Researcher: Which surface of the target does the binder cover? The target is UPF0235 protein ENI37_04780, from Chloroflexota, and the design is a 72-residue minibinder.

Target sequence: MKGLRVTEAEDGCTFGVHVVPRSRRDTVVGLYGEALKVRLAAPPVEGKANRALRVFLAGRLGVTVGAVEIISGHASRHKIVHVTGVQTAQVHALLSDEHR

Starting binder: DRYRRALDYFERSRSRELFQEWKDANARRVDELLRTDPEAARLQREYIRGYARGDDEATRRSMRLLLRLFYR

Structure prediction before any mutation:
Amino acid sequence: MKGLRVTEAEDGCTFGVHVVPRSRRDTVVGLYGEALKVRLAAPPVEGKANRALRVFLAGRLGVTVGAVEIISGHASRHKIVHVTGVQTAQVHALLSDEHR
Amino acid sequence: DRYRRALDYFERSRSRELFQEWKDANARRVDELLRTDPEAARLQREYIRGYARGDDEATRRSMRLLLRLFYR
């Protein structure tokens, strides 16, 4: 059991993300509870971190940026994300990239 | 009327990216609305479902109703 909670819904997957902004680069760090812990280079400035997260996840999952939507926590480091067109295995595979 | 102007903008653009950018620009109020209003939370789920299924009518309807709740 990898600990990341992934829910299938709406022709995609929903999962939690804990964001650490102002980092050296965009990377998966591991888990924060049942959420994916992600470092972003972007500052925590209105919308920049959110767009950086969407771009980062889209690139790692092989989908368009439009397929990645923040559905909760737009102003919070604790976000819920929905990604259209992915399977749970693809989301769990994001943990294989930690420390990169 | 801010509701009407926003609706006209998003209906003409048909851009999911612009709607997401609008949510980011209004993040605290959007998060508060979604947390406190069960209808807003339901409409967001309908928006995501419509987008995922290619149902443009459902997507635009749910977006329109979310904007109405946000602007009253």
């Amino acid at each position: 059991m990898k600990g990341l909670r992934v829910t299938e819904a709406e022709d995609g997957c929903t999962f939690g993300v804990h964001v650490v902004p102002r980092s050296r680069r965009d990377t998966v760090v591991g888990l924060y509870g049942e959420a994916l812990k992600v470092r972003l280079a972007a500052p925590p400035v209105e919308g920049k971190a959110n767009r950086a997260l969407r771009v980062f996840l889209a690139g790692r999952l092989g989908v368009t940026v439009g397929a990645v939507e923040i559905i909760s926590g737009h102003a919070s480091r604790h976000k819920i994300v929905h990604v259209t067109g992915v399977q749970t295995a693809q989301v769990h595979a994001l943990l294989s990239d930690e420390h990169r | 009327d801010r509701y009407r102007r926003a609706l006209d903008y998003f209906e003409r653009s048909r851009s999911r990216e612009l709607f997401q950018e609008w949510k980011d620009a209004n993040a605290r109020r959007v998060d508060e609305l979604l947390r406190t209003d069960p209808e807003a939370a339901r409409l967001q789920r309908e928006y995501i479902r419509g987008y995922a299924r290619g149902d443009d009518e459902a997507t635009r309807r749910s977006m329109r109703l979310l904007l109405r709740l946000f602007y009253r």

Modeller: Helices 2 and 3 of the binder lie over the target's strand around E69 and I71, the following G73 to A75 loop, and nearby helical residues such as N50, R54 and G66. All structures and changes in binding here are computed, with none measured.

Researcher: The first step is Q20E. In helix 2, binder Q20 rests against target R54. What does an acid do there?

Modeller: It is predicted to diminish binding sharply, and no reliable pose emerges. Although glutamate might seem to suit R54, target E69 is also close and may repel it.

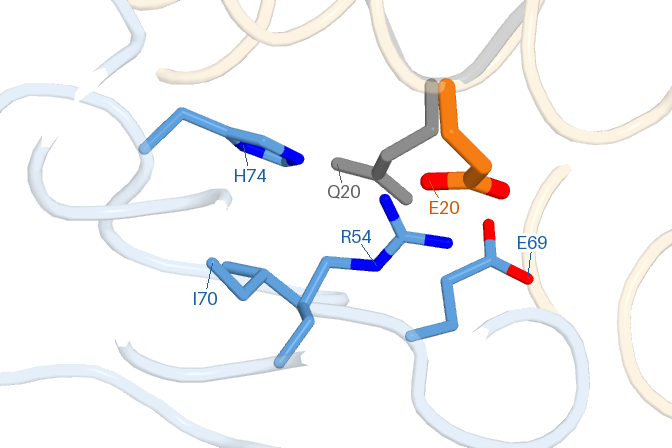
Q20E, overlaid on the earlier pose, near target R54, E69, I70 and H74, with the old side chain gray, the new one orange and target residues blue. Only one of the repeated predictions is pictured each time, with dashes for its possible hydrogen bonds; some don't hold up in repeat predictions, and the text doesn't count them.

Researcher: What about Y9R, in helix 1, where the tyrosine has no lasting contact with the target?

Modeller: The modelled interaction gets stronger, so Y9R enters the baseline, the design that further substitutions build on. R9 makes no lasting contact either, but binder K23 gains a hydrogen bond to the backbone of target I70. The effect is presumably indirect.

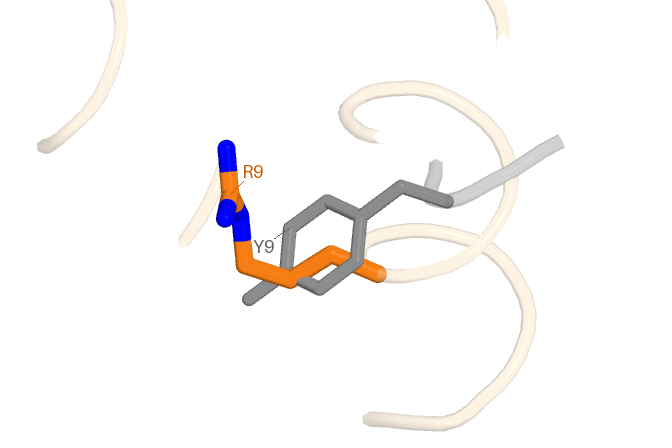
Y9R, with no target residue close enough to show.

Researcher: In helix 3, Q44 lies against target I71 and hydrogen-bonds to its backbone. How does Q44E fare?

Modeller: Predicted binding weakens, and the baseline stays. E44 bonds to target S72 instead, the pose shifts, and binder K23 loses its links to target E69 and I70, despite new contacts elsewhere. Glutamine's amide can donate a hydrogen bond and charged glutamate cannot, which may explain the rearrangement.

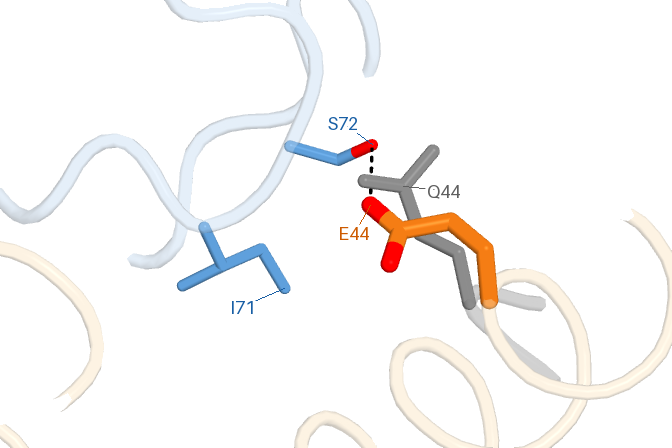
Q44E near target I71 and S72, with the old binder overlaid on the new pose.

Researcher: One turn along, I48 sits against target H82. What happens with I48N?

Modeller: The modelled interaction gets much weaker, and the binder has no dependable placement. A small polar amide is probably a poor replacement for isoleucine's hydrophobic packing surface.

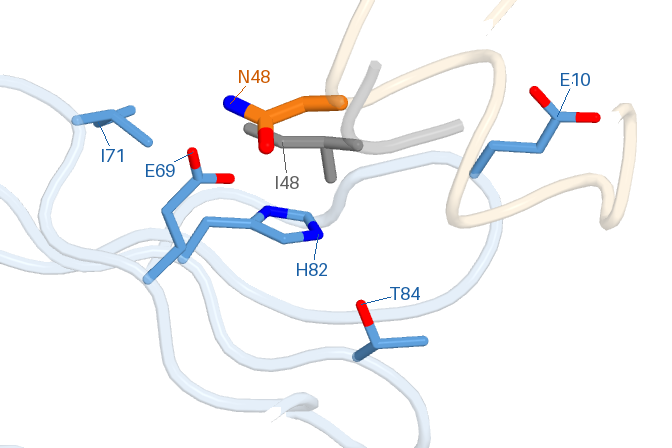
I48N among target E10, E69, I71, H82 and T84.

Researcher: And T59A? That threonine, in helix 4, has no regular partner on the target.

Modeller: This is predicted to boost binding and is carried forward. A59 has no partner either, while binder E17 picks up a hydrogen bond to the backbone of target G66. Alanine favors helices more than threonine does, so it may steady the fold.

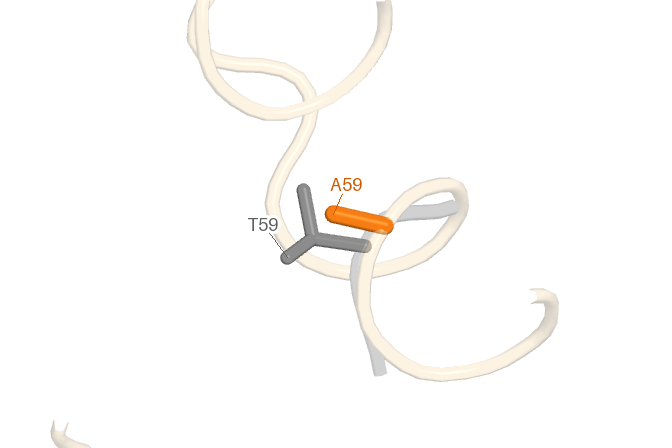
T59A, with no target residue nearby.

Researcher: In this baseline, I48 touches target E10, E69 and H82. What does I48H do?

Modeller: It brings a large drop in predicted binding. H48 still lies against H82 and even hydrogen-bonds to it, but the other packing goes, and binder K23 loses its bonds to target I70 and H74. A polar ring seems to fit poorly here, even with a bonding partner.

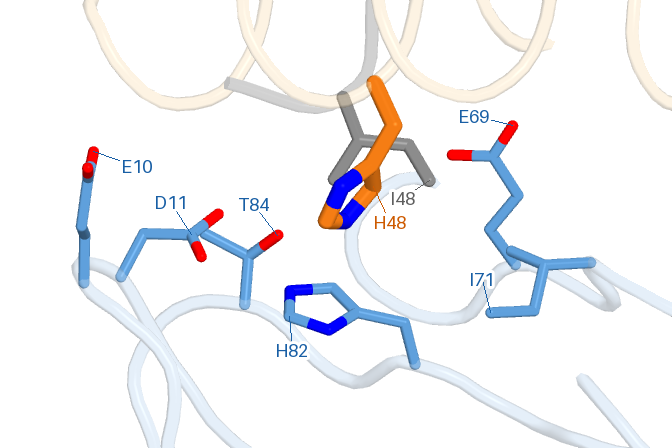
I48H with target E10, E69, I71 and H82 around it.

Researcher: Binder K23, in helix 2, forms a salt bridge with target E69 and hydrogen-bonds to H74 and the I70 backbone. What comes of K23R?

Modeller: The modelled interaction gets far weaker, with no trustworthy pose. The charge is unchanged, so shape is the likely issue: lysine's compact tip may reach these partners in a way that arginine's broad, flat group cannot.

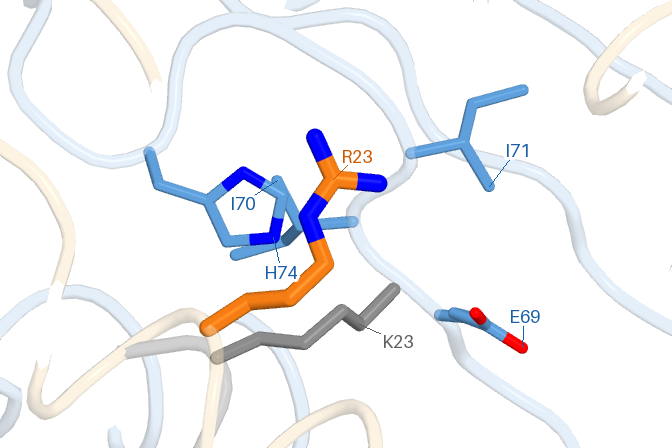
K23R beside target E69, I70, I71 and H74.

Researcher: Next is R45M, in helix 3, where the arginine leans on target E10.

Modeller: Predicted binding is about the same, and R45 stays. M45 leans on target I71 instead. Binder E17 trades its bond to target G66 for a salt bridge with R51, among other small exchanges that may cancel out.

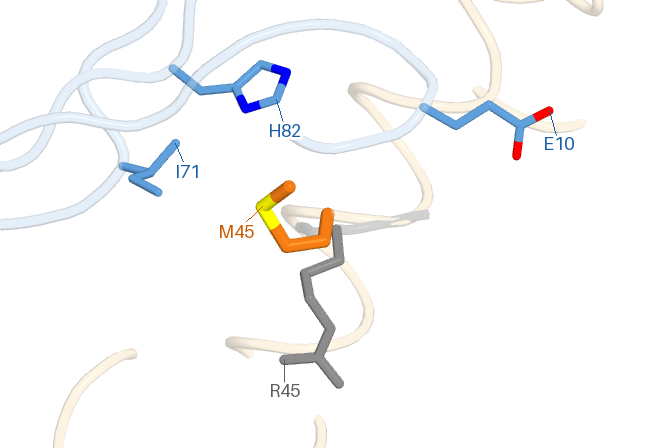
R45M near target E10, I71 and H82.

Researcher: How does Q44E behave now that T59A is present? Q44 still holds target I71 through packing and a backbone hydrogen bond.

Modeller: This time it is predicted to diminish binding greatly, and no pose is reliable. Both results suggest that this strand wants a neutral amide opposite it.

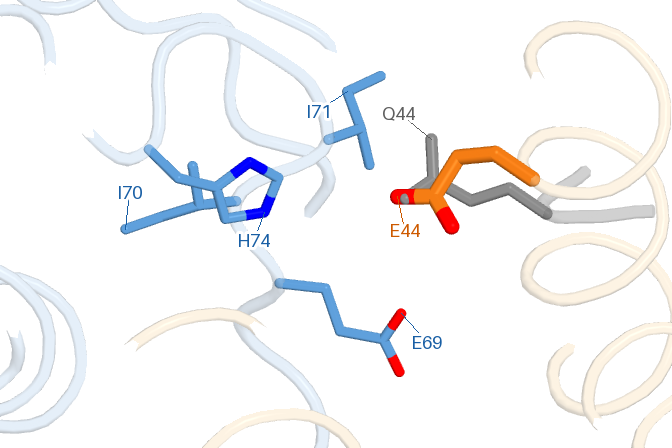
Q44E near target E69, I70, I71 and H74.

Researcher: L34, in helix 2, only grazes target I71 and H74. What about L34T?

Modeller: The modelled interaction weakens a great deal. T34 has no persistent target contact, and other contacts vanish, including binder K23's bond to target H74. Leucine may support the binder's own helix packing, which a shorter, beta-branched residue could disturb.

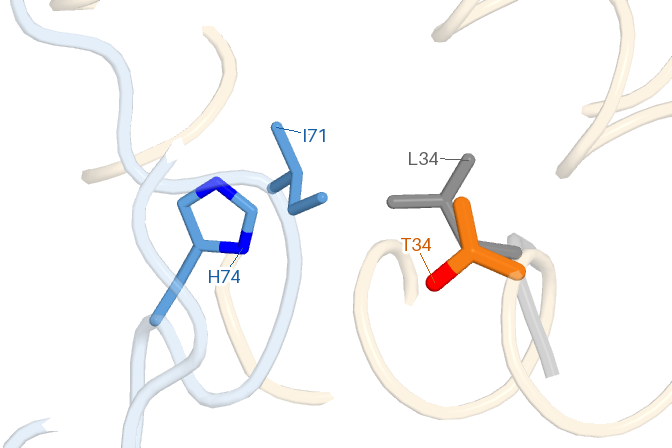
L34T beside target I71 and H74.

Researcher: R28, on the same helix, just brushes target A75. Does R28M matter?

Modeller: Predicted binding hardly moves, so the baseline keeps R28. Methionine brushes A75 in the same way, suggesting that this peripheral position has little need for a charge.

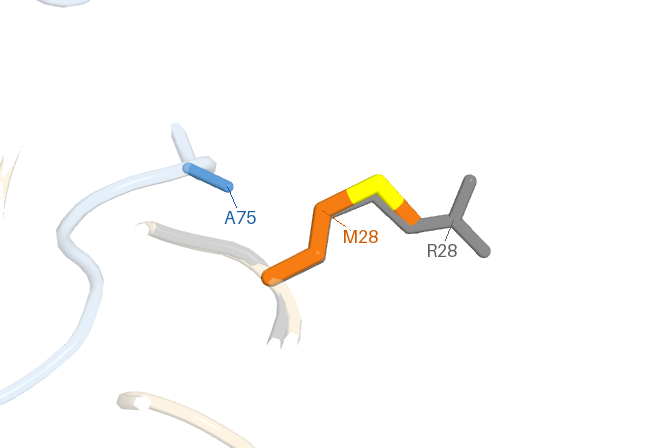
R28M next to target A75.

Researcher: Binder D31, also in helix 2, hydrogen-bonds to the backbone of target G73, H74 and A75, and to the H74 side chain. What follows from D31I?

Modeller: A steep loss of predicted binding, with no credible pose. Aspartate's carboxylate is well suited to gathering a loop's backbone NH groups. Isoleucine accepts no hydrogen bonds and would probably leave them unsatisfied.

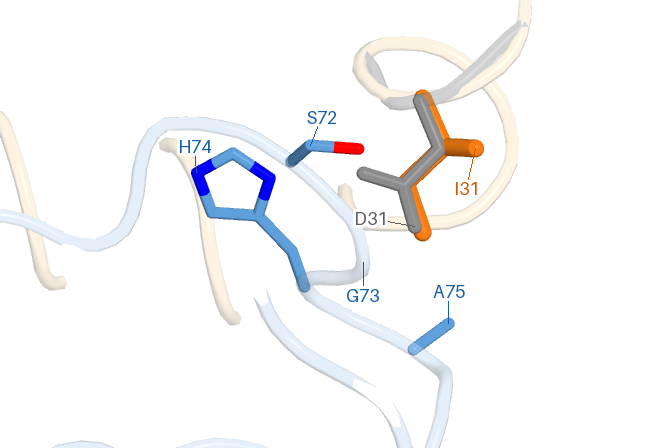
D31I, overlaid on the earlier pose, at target S72, G73, H74 and A75.

Researcher: Back to K23 and its links to target E69, I70 and H74. How does K23Y do?

Modeller: It is predicted to diminish binding severely, and again the placement is uncertain. Tyrosine removes the charge and adds bulk. Taken with K23R, this suggests that the site needs lysine's slender shape, probably along with its charge.

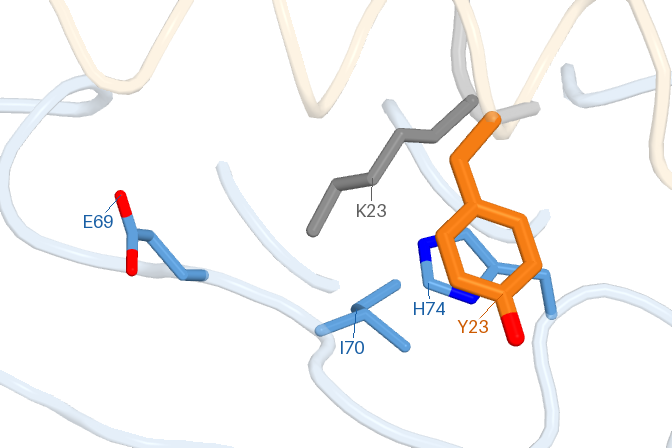
K23Y beside target E69, I70 and H74.

Researcher: R53, in helix 3, makes a salt bridge with target D11. What is the effect of R53I?

Modeller: The modelled interaction gets stronger, and I53 joins the baseline. It has no lasting target contact, and binder R45 also loses touch with target E10. The contacts do not explain the gain, but the salt bridge appears dispensable.

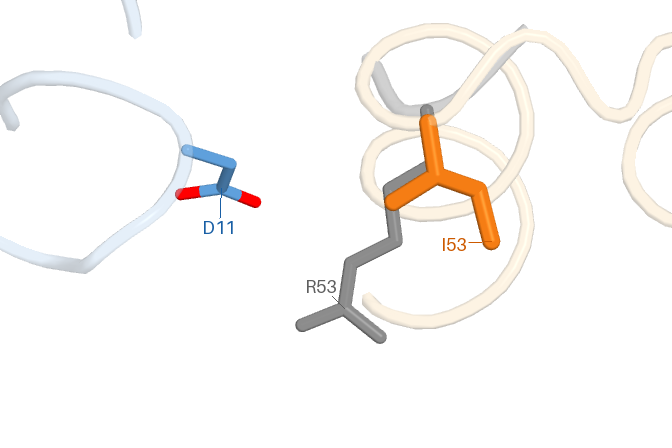
R53I near target D11.

Researcher: In helix 2, E17 touches target V65 and hydrogen-bonds to the G66 backbone. What about E17M?

Modeller: Predicted binding is essentially unchanged, and E17 remains. M17 lies against both V65 and G66, so nonpolar contact may make up for the missing hydrogen bond.

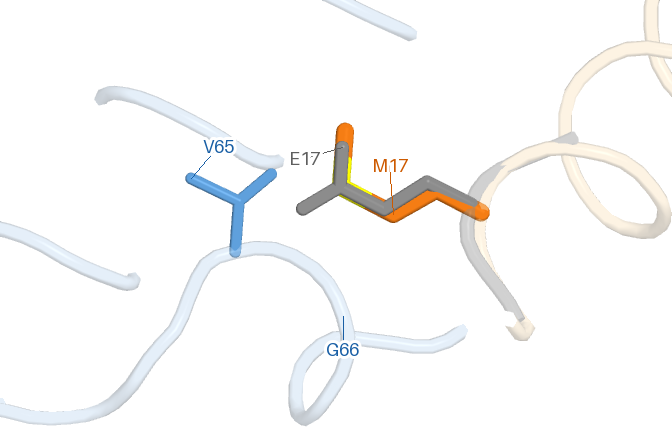
E17M against target V65 and G66.

Researcher: A52, in helix 3, sits against target D11. How does A52R turn out?

Modeller: The modelled interaction gets much weaker. R52 touches target D11 and T84 without forming a salt bridge. Binder E17 gains bridges to target R51 and R54, but binder K23 and Y47 lose their hydrogen bonds to target H74 and E69, respectively. The long side chain probably crowds this spot and nudges the interface.

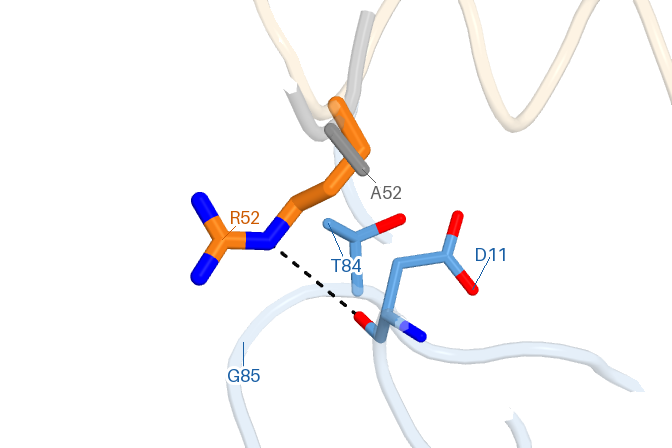
A52R near target D11, T84 and G85.

Researcher: I48 now rests on target E69 and H82. What does I48Y give?

Modeller: Predicted binding falls a long way. Y48 keeps E69 but exchanges H82 for I71. Despite some new contacts, binder R16 and Q20 both lose their bonds to the target's G66 backbone. The ring may be too large to let the helices sit as before.

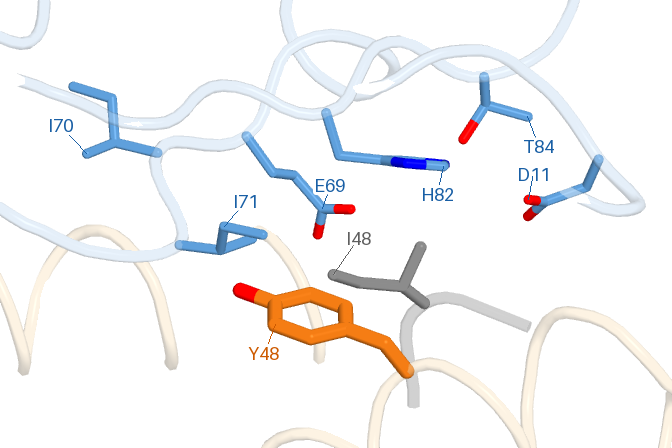
I48Y among target E69, I71, H82 and T84.

Researcher: And I48L, starting from the same contacts with target E69 and H82?

Modeller: That is predicted to diminish binding, though less than the other substitutions here, so I48 stays. Leucine keeps both partners. Its aliphatic character seems to suit the site, while its different branching probably fits less snugly.

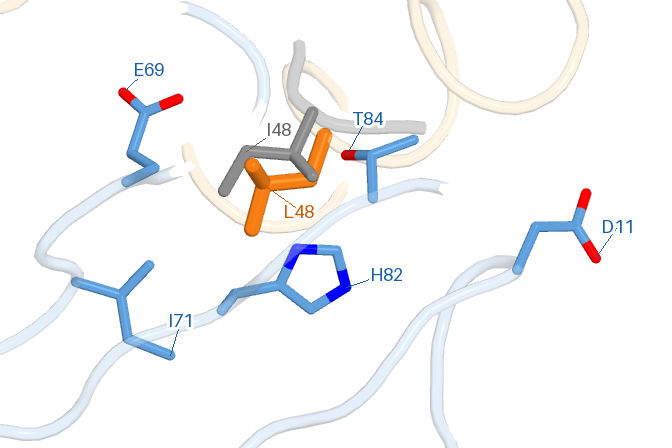
I48L among target E69, I71, H82 and T84.

Researcher: D56, in helix 4, makes no sustained contact with the target. What happens with D56T?

Modeller: It is predicted to boost binding and becomes part of the baseline. T56 makes no sustained contact either, but binder Q20 gains a hydrogen bond to the backbone of target V68. Any benefit probably comes indirectly, through the binder's own structure or charge.

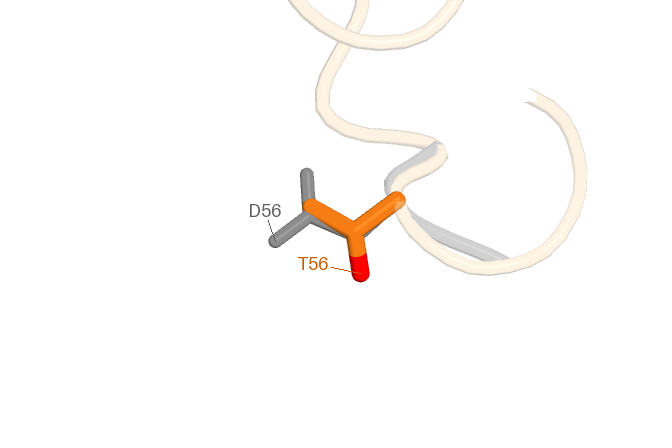
D56T, with no target residue in range.

Researcher: Which design is best overall?

Modeller: The one combining Y9R, R53I, D56T and T59A. Its predicted binding is far stronger than that of the starting design, and its interface is modelled with confidence, although none of the new side chains steadily touches the target.

Final binder: DRYRRALDRFERSRSRELFQEWKDANARRVDELLRTDPEAARLQREYIRGYAIGDTEAARRSMRLLLRLFYR

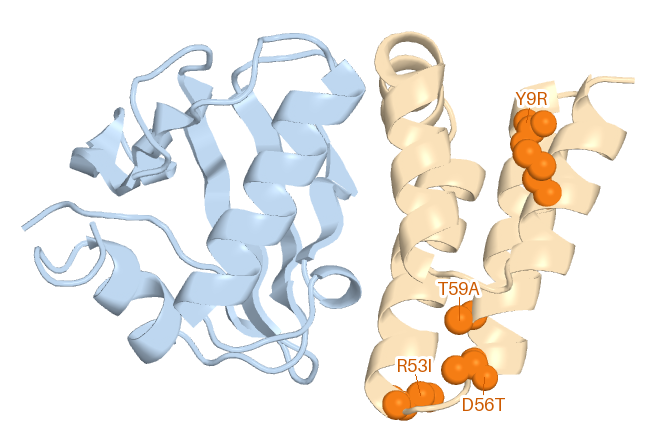
The whole final complex, with the target pale blue, the binder pale orange and the changed side chains as orange spheres.

Researcher: So what does this target want from a binder?

Modeller: The predictions favor precise polar partners for its exposed backbone and for E69. On the binder, that means lysine at 23 for target E69, I70 and H74, aspartate at 31 for the G73 to A75 loop, and neutral glutamines at 20 and 44 along the strand. They also favor isoleucine at 48 against target H82, a small residue at 52 and leucine at 34. Binder R16 and Y47 engage target E69 too, and binder D24 meets target N50 and R54, but these positions are not varied.

The changes to avoid are acids at 20 or 44, bulkier residues at 23 or 52, a nonpolar residue at 31, threonine at 34, and polar or aromatic residues at 48. Positions 17, 28 and 45 accept methionine without a predicted gain. The modelled improvements come from keeping the central contacts intact and adjusting residues outside them.